Redesigning a minibinder against a lipocalin-like protein

The target is a lipocalin-like domain-containing protein from Flavobacteriaceae.

Target sequence: MKKILLLLSVILLFDCTSSDDNKDLQLSQSELLIMNSPWKLTHHEVLEITDLNGTSVTKSQIQGSLNSDTATRIMIFNDDGTGTKVSEYPGNSPLYGNFTWATPDGNKLQIDDNVADSFTVNNNELTFTTSNAEYYQLGTVVKFSVKTFYNKNNI

Starting binder sequence: MLKLKKKPTSWFFQANPEYVIKAEDEEGREVKVLIFFDPKEGKFKGYYKVKESNKVYELDEEELKELLKEL

Predicted starting complex, target first:
Amino acid sequence: MKKILLLLSVILLFDCTSSDDNKDLQLSQSELLIMNSPWKLTHHEVLEITDLNGTSVTKSQIQGSLNSDTATRIMIFNDDGTGTKVSEYPGNSPLYGNFTWATPDGNKLQIDDNVADSFTVNNNELTFTTSNAEYYQLGTVVKFSVKTFYNKNNI
Amino acid sequence: MLKLKKKPTSWFFQANPEYVIKAEDEEGREVKVLIFFDPKEGKFKGYYKVKESNKVYELDEEELKELLKEL
Repeated sequence: MKKILLLLSVILLFDCTSSDDNKDLQLSQSELLIMNSPWKLTHHEVLEITDLNGTSVTKSQIQGSLNSDTATRIMIFNDDGTGTKVSEYPGNSPLYGNFTWATPDGNKLQIDDNVADSFTVNNNELTFTTSNAEYYQLGTVVKFSVKTFYNKNNI
Repeated sequence: MLKLKKKPTSWFFQANPEYVIKAEDEEGREVKVLIFFDPKEGKFKGYYKVKESNKVYELDEEELKELLKEL
């Protein structure tokens, strides 16, 4: 087993937003994340380049780079506010990473220190938008916003 | 704290690092360490940037080995 774990200061964020007295019979967004884990990355959609930093990079080039990814990428949301990322490259042992997560205000997605600009989840699909994503070219950084799509990983 | 060695790079990678680590350089600046996986060689490559900078530097191989021991 090849397992490379990053030793981070893991701060378990226990988000107690259990104001259940006003909820209908609908599952909360955190419950949907947990119940439908594992989630499998399908693709990215680049929304906007926010800083070219002197390059001639295009949205299509960034999107093509993101979506030509050879790894199968999985996210697992645990009910204790922890999560696991799995990356499987063909011919290689799986790589594992840890993250923490919460749903501030019940309608936002926080992963580690980052709160997504937008977030949707149902029983089949998870999407979120990152506004400060980074694309690295020739020792410089191009900044962009991107929507990322995961499907429930039915096996 | 990591003691980062400034080493210019012309390397071009995707926007998907395997690991991103927050650290500080010797001047107390927040640093983002970027670790990518090369599946053909089965090896990691490390880079870093100061948070507010647009310049990316190659992480020294010895520093990368130290970080990987903690994974």

Every structure and every change in binding described here is a computed prediction rather than a measurement.

The first trial makes two substitutions in the binder, Leu34→Val and Glu41→Thr. Leu34, in the third strand, rests against target Tyr136, while the loop residue Glu41 has no lasting contact with the target. The pair scores above the starting design and becomes the current lead. Val34 still meets Tyr136, and Thr41 stays off the interface. Valine's preference for strands may help, but the contacts offer no clear explanation.

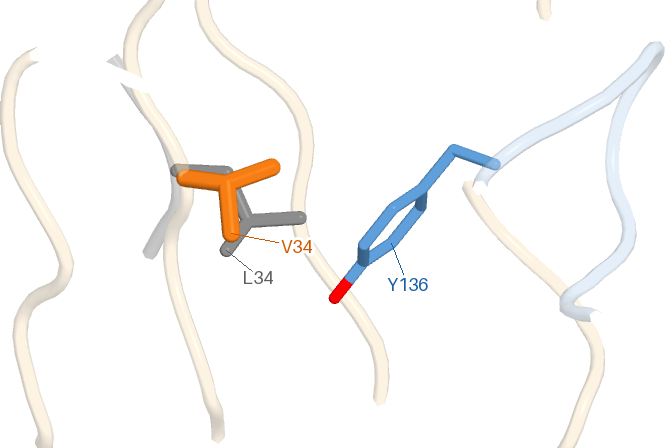
Leu34→Val beside target Tyr136, with the old side chain in gray, the new one in orange and target residues in blue. Throughout, dashed lines are the polar contacts of just the one model drawn; some don't hold up in repeat predictions, and the text doesn't count them.

Trial 2 combines Pro8→Glu in the first strand with Ala15→Pro and Pro17→Ala in the following loop. Of the old residues, only Ala15 reaches the target, grazing Ser65 and Leu66. The result is a predicted gain, and all three substitutions are kept. The binder shifts, setting Pro15 against target His44, Leu66 and Ala133, while its Trp11, Phe12 and Phe13 gain contacts. Relocating the prolines probably reshapes the loop to fit this surface.

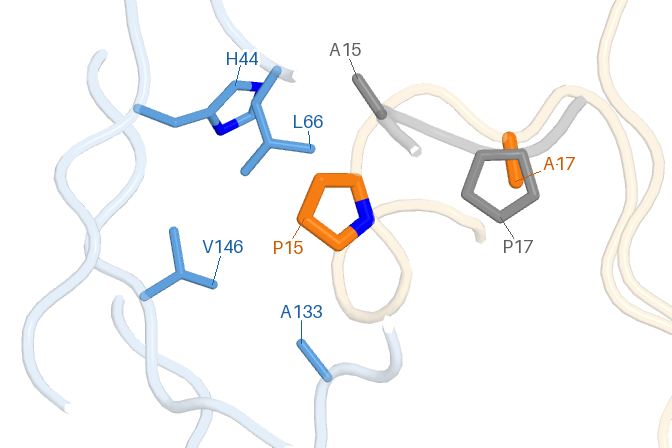
Ala15→Pro and Pro17→Ala with target His44, Leu66, Ala133 and Val146, the old binder overlaid on the new pose.

Trial 3 makes three loop substitutions, Pro39→Ala, Asn54→Asp and Val56→Asp. Pro39 touches target Tyr89, while Asn54 and Val56 form backbone hydrogen bonds along target residues Gly139 to Val141. Predicted binding is weaker, so the current lead stands. Ala39 meets target Asp69, Asp54 disengages, and Asp56 retains only Val141. Two carboxylates may be poorly suited to this uncharged stretch.

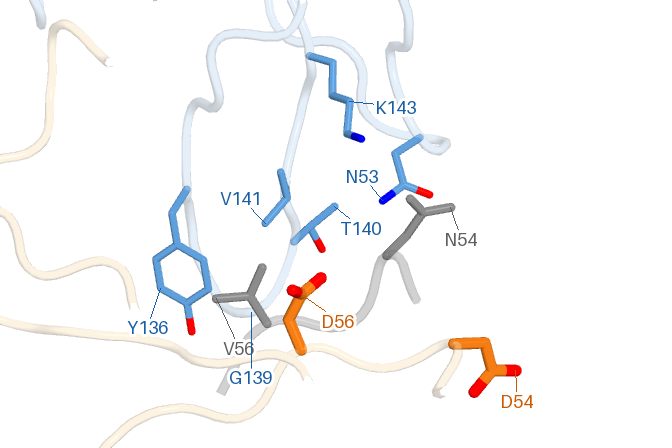
Val56→Asp and Asn54→Asp near target Asn53, Tyr136 and Gly139 to Val141.

Trial 4 tests Phe13→Pro alone. The phenylalanine lies across target Ile111, Asn114, Val115, Ala116 and Thr130. The calculation favors the substitution, which is carried forward. Pro13 keeps only Asn114 and Thr130, but binder Ser10 and Phe12 gain hydrogen bonds to target Asp112 and Asn114, and binder Trp11 reaches target Phe99. A stiffer loop may position these neighbors well enough to outweigh the lost aromatic surface.

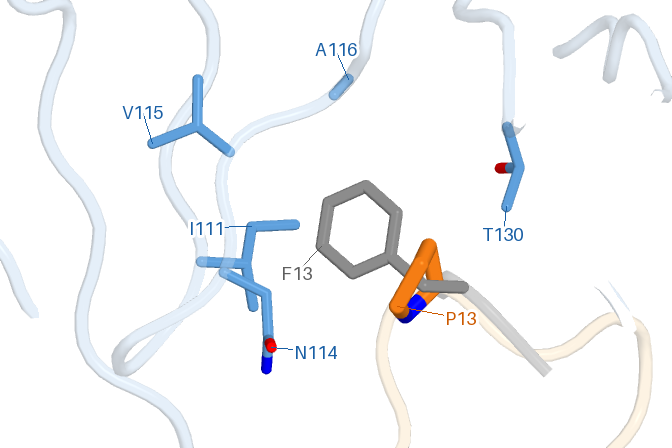
Phe13→Pro with target Ile111, Asn114, Val115, Ala116 and Thr130.

Trial 5 introduces Phe12→Gln, Glu18→Thr and Pro39→Ser. Phe12 occupies a hydrophobic target patch that includes Leu109, Ile111 and Phe128. Glu18, in the second strand, forms salt bridges with target Arg73 and Lys85, and Pro39 adjoins target Tyr89. The variant scores below the current lead. Gln12 leaves the patch and Thr18 loses the salt bridges, losses that the new hydrogen bonds from Ser39 to target Thr70 apparently cannot offset.

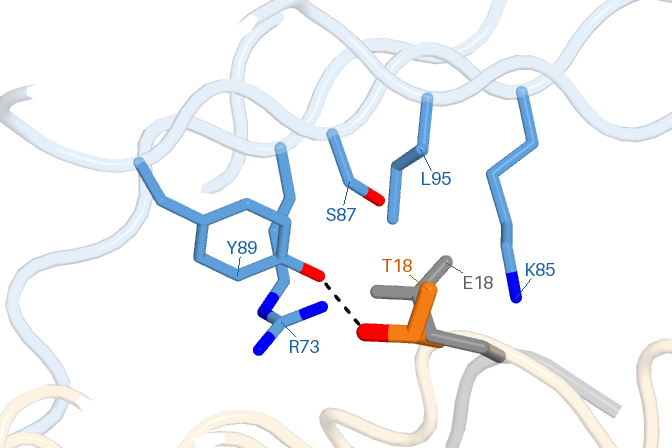
Glu18→Thr with target Arg73, Lys85, Ser87, Tyr89 and Leu95.

In trial 6 the substitutions are Asn16→Leu, Phe37→Leu and Pro39→Val. The loop residue Asn16 hydrogen-bonds to target His44, Arg73 and the backbone of Leu66. Phe37, in the third strand, covers target Tyr89, Asn92 and Leu95, with Pro39 also on Tyr89. A large predicted loss follows. Leu16 touches target Leu66 and Asp69 without hydrogen bonding, and Leu37 and Val39 reach only Tyr89. Both the missing amide and the missing aromatic ring may contribute.

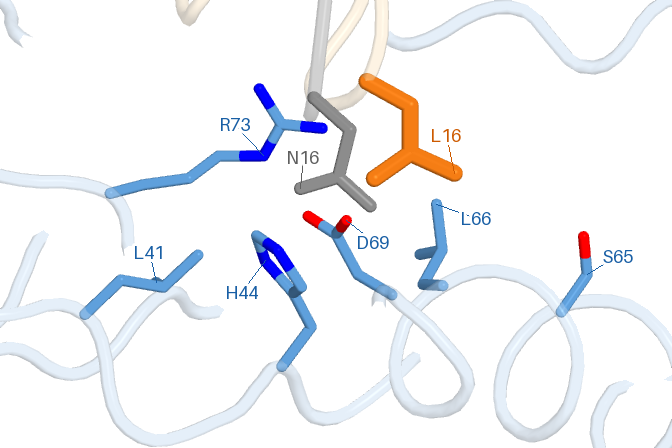
Asn16→Leu among target His44, Leu66, Asp69 and Arg73.

Trial 7 pairs Pro13→Val with Val56→Ile. Pro13 contacts target Asn114 and Thr130, and Val56 sits against target Tyr136 and Gly139 to Val141. The pair is disfavored by the calculation. Ile56 preserves the valine's contacts, whereas Val13 loses Thr130 and binder Ser10 releases target Asp112. This suggests a cost to removing the proline's constraint, although neither substitution is tested alone.

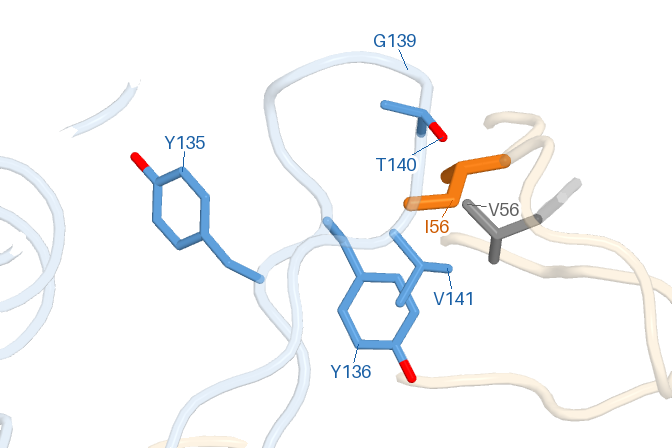
Val56→Ile beside target Tyr136, Gly139, Thr140 and Val141.

Trial 8 brings together Glu8→Phe, Asn16→His and Ala17→Glu. Glu8 lies near the like-charged target Asp113, Asn16 holds its hydrogen-bond network, and Ala17 brushes target Lys85. Predicted binding is much weaker. In a shifted pose, Phe8 lies on target Asp112 and Asp113, the backbone of Glu17 bonds to target Arg73, and His16 turns to target Asp69, Thr70 and Tyr89. Losing the asparagine's network plausibly outweighs any relief of charge repulsion.

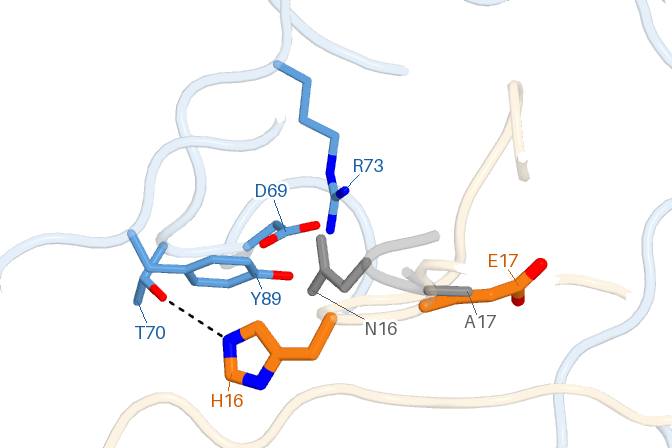
Asn16→His and Ala17→Glu with target Asp69, Thr70, Arg73 and Tyr89, the old binder overlaid on the new pose.

Trial 9 consists of Asn16→Val, Tyr47→Phe and Glu52→Gln. Asn16 links target His44, Leu66 and Arg73, Tyr47 in the fourth strand touches target Tyr136, and the loop residue Glu52 has no stable partner. This design scores far below the current lead. The pose moves, Val16 rests on target Asp69 and Arg73 without hydrogen bonds, and neither Phe47 nor Gln52 engages. The lost polar contacts at position 16 are again a likely cause.

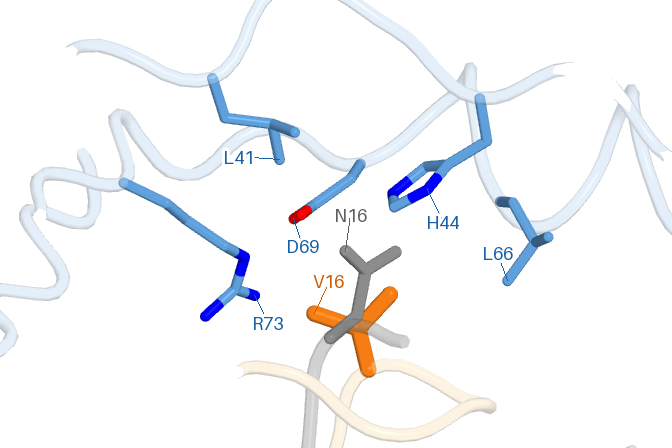
Asn16→Val among target Leu41, His44, Leu66, Asp69 and Arg73.

Trial 10 makes the single loop substitution Gln14→Pro. The glutamine lies along target Glu134 and hydrogen-bonds to its backbone. The calculation disfavors the change. Pro14 makes no persistent contact, and binder Trp11 and Phe12 lose some of theirs. Proline here seems both to remove a useful side chain and to disturb the loop.

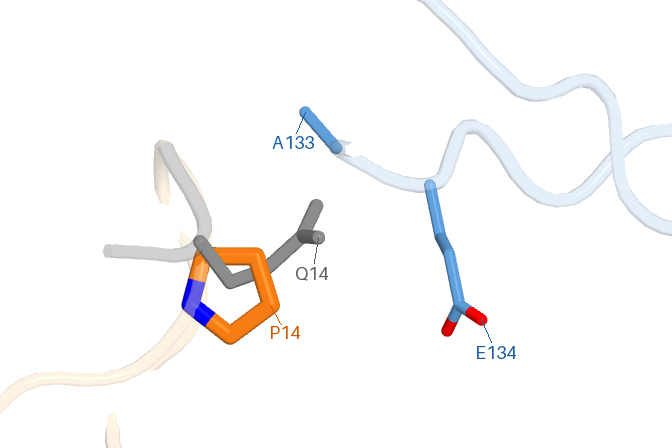
Gln14→Pro next to target Ala133 and Glu134.

Trial 11 couples Ala17→Ile with Phe37→Met. Ala17 only skims target Lys85, while Phe37 spans target Tyr89, Asn92 and Leu95. The predicted loss is large. Ile17 grazes target Tyr136, Met37 keeps only Tyr89, and binder Asn16 loses its bond to target Arg73. A flexible chain may replace the flat ring poorly, and bulk at position 17 may displace its neighbor.

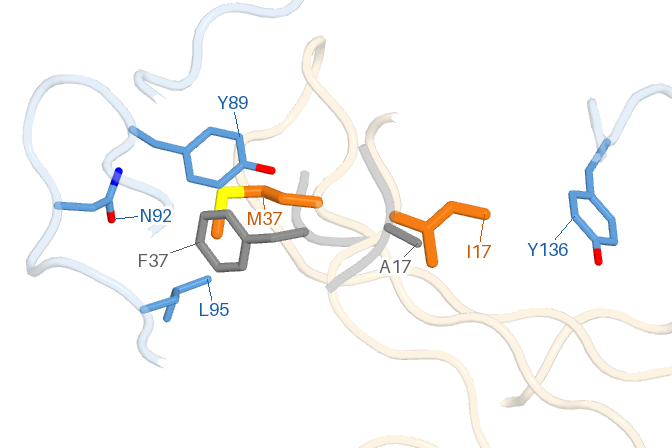
Phe37→Met and Ala17→Ile with target Tyr89, Asn92, Leu95 and Tyr136.

Trial 12 applies Phe37→Gly, Lys49→Gln and Val56→Met. Phe37 covers the target's Tyr89 patch, Lys49 in the fourth strand forms a salt bridge with target Glu134, and Val56 lines target Gly139 to Val141. Predicted binding weakens. Gly37 offers only a backbone hydrogen bond to Tyr89, Gln49 gives up the salt bridge, and Met56 loses target Thr140. Any of these could contribute.

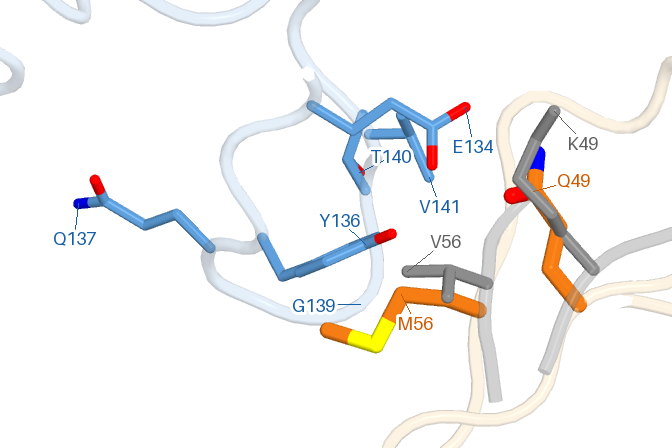
Val56→Met and Lys49→Gln near target Glu134, Tyr136 and Gly139 to Val141.

Trial 13 alters the third strand with Lys32→Ile and Val34→Phe. Lys32 makes another salt bridge to target Glu134, and Val34 touches target Tyr136. The pair is strongly disfavored by the calculation. Ile32 loses contact, Phe34 stays on Tyr136, and binder Asn16 loses its bonds to target His44 and Arg73. The missing charge, crowding by the larger ring, or both may be responsible.

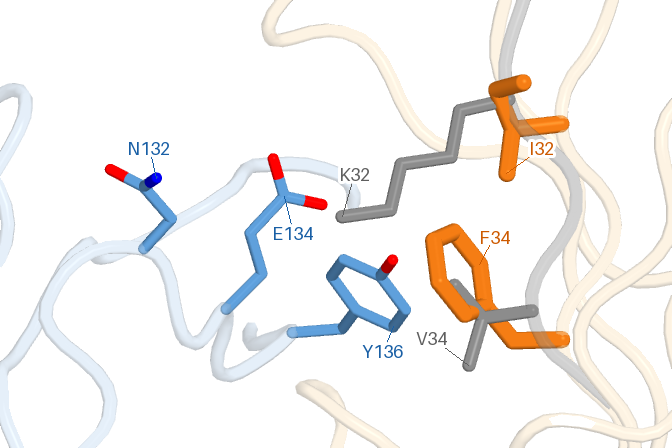
Val34→Phe and Lys32→Ile with target Asn132, Glu134 and Tyr136.

Trial 14 examines Lys49→Arg, replacing a lysine paired with target Glu134. Predicted binding is essentially unchanged, and the current lead keeps its lysine. Arg49 preserves the salt bridge and reaches target Val141, but also approaches the positive target Lys143. The added contact and the repulsion may cancel.

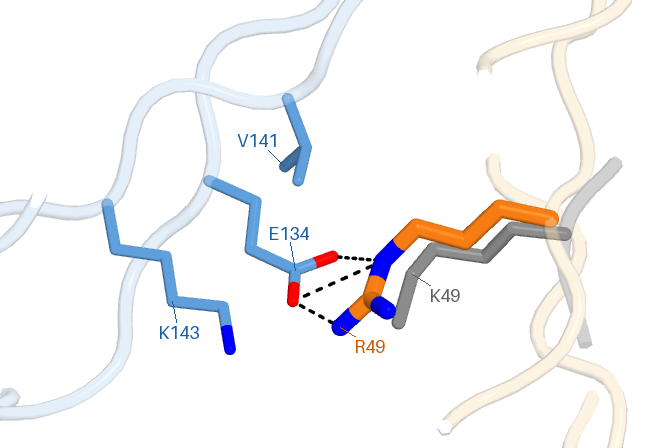
Lys49→Arg with target Glu134, Val141 and Lys143.

Trial 15 makes Pro15→Ala, restoring the starting residue where proline nestles against target Leu66 and Ala133. The variant scores far below the current lead. Ala15 has no lasting contact, and binder Ser10, Phe12 and Pro13 lose interactions with target Asp112 and Asn114. Proline probably supplies both nonpolar surface and loop shape, which supports a role for it in trial 2.

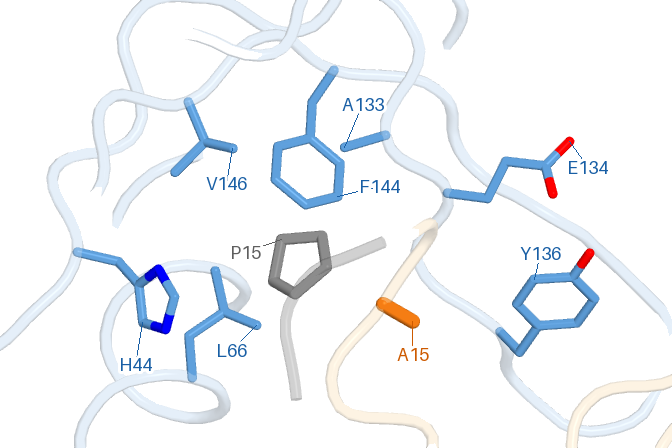
Pro15→Ala among target His44, Leu66, Ala133, Phe144 and Val146.

Trial 16 joins Glu8→Asp to Glu18→Leu. Glu8 sits near target Asp113, while Glu18 pairs with target Arg73 and Lys85 and hydrogen-bonds to target Ser87 and Tyr89. The outcome is a predicted loss. Asp8 still faces a like charge, and Leu18 keeps contact with target Leu95 but forfeits the carboxylate's bonds. As in trial 5, this basic site appears to prefer an acidic partner.

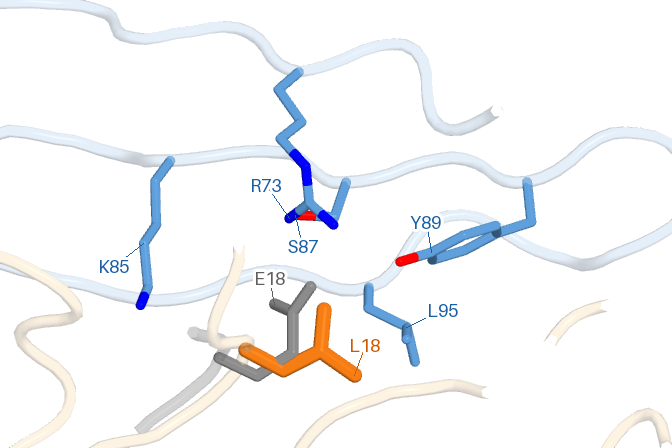
Glu18→Leu with target Arg73, Lys85, Ser87, Tyr89 and Leu95.

Trial 17 tests Asn16→Lys alone, at the residue bonded to target His44, Leu66 and Arg73. Predicted binding is weaker. Lys16 bonds to the backbone of target Ser65 and, through its own backbone, to Arg73, but the bonds to His44 and Leu66 disappear. The short amide, able both to donate and to accept hydrogen bonds, seems to fit better than any replacement tried.

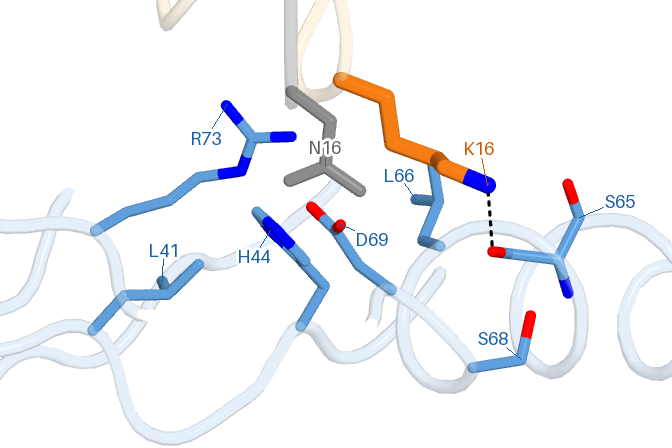
Asn16→Lys among target His44, Ser65, Leu66, Asp69 and Arg73.

The best design is therefore the one from trial 4, carrying Pro8→Glu, Phe13→Pro, Ala15→Pro, Pro17→Ala, Leu34→Val and Glu41→Thr. It scores far above the starting design, and its interface is predicted with confidence.

Final binder sequence: MLKLKKKETSWFPQPNAEYVIKAEDEEGREVKVVIFFDPKTGKFKGYYKVKESNKVYELDEEELKELLKEL

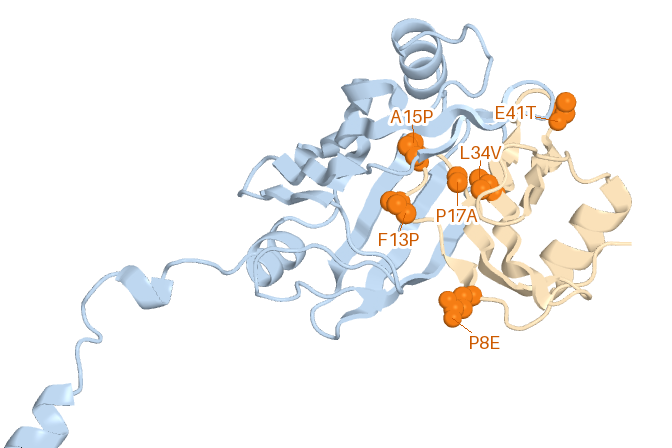
The final complex, with the target in pale blue, the binder in pale orange and side chains that differ from the start as orange spheres.

The predictions favor a binder with a closely fitted loop from position 11 to 16. Aromatic Trp11 and Phe12 cover the hydrophobic surface around target Ile111, prolines at 13 and 15 probably set the shape, and amides at 14 and 16 supply hydrogen bonds. Single substitutions support the choices at 13 to 16, and argue against proline at 14, alanine at 15 and lysine at 16.

Elsewhere the evidence comes mostly from combined substitutions and is less certain. The calculation favors glutamate at 18 facing target Arg73 and Lys85, an aromatic ring at 37 over target Tyr89 and Leu95, positive side chains at 32 and 49 around target Glu134, and compact nonpolar residues at 34 and 56 beside target Tyr136. It disfavors designs that remove these charge pairs, make position 12 polar, add bulk at 17 or 34, or place acids at 54 and 56.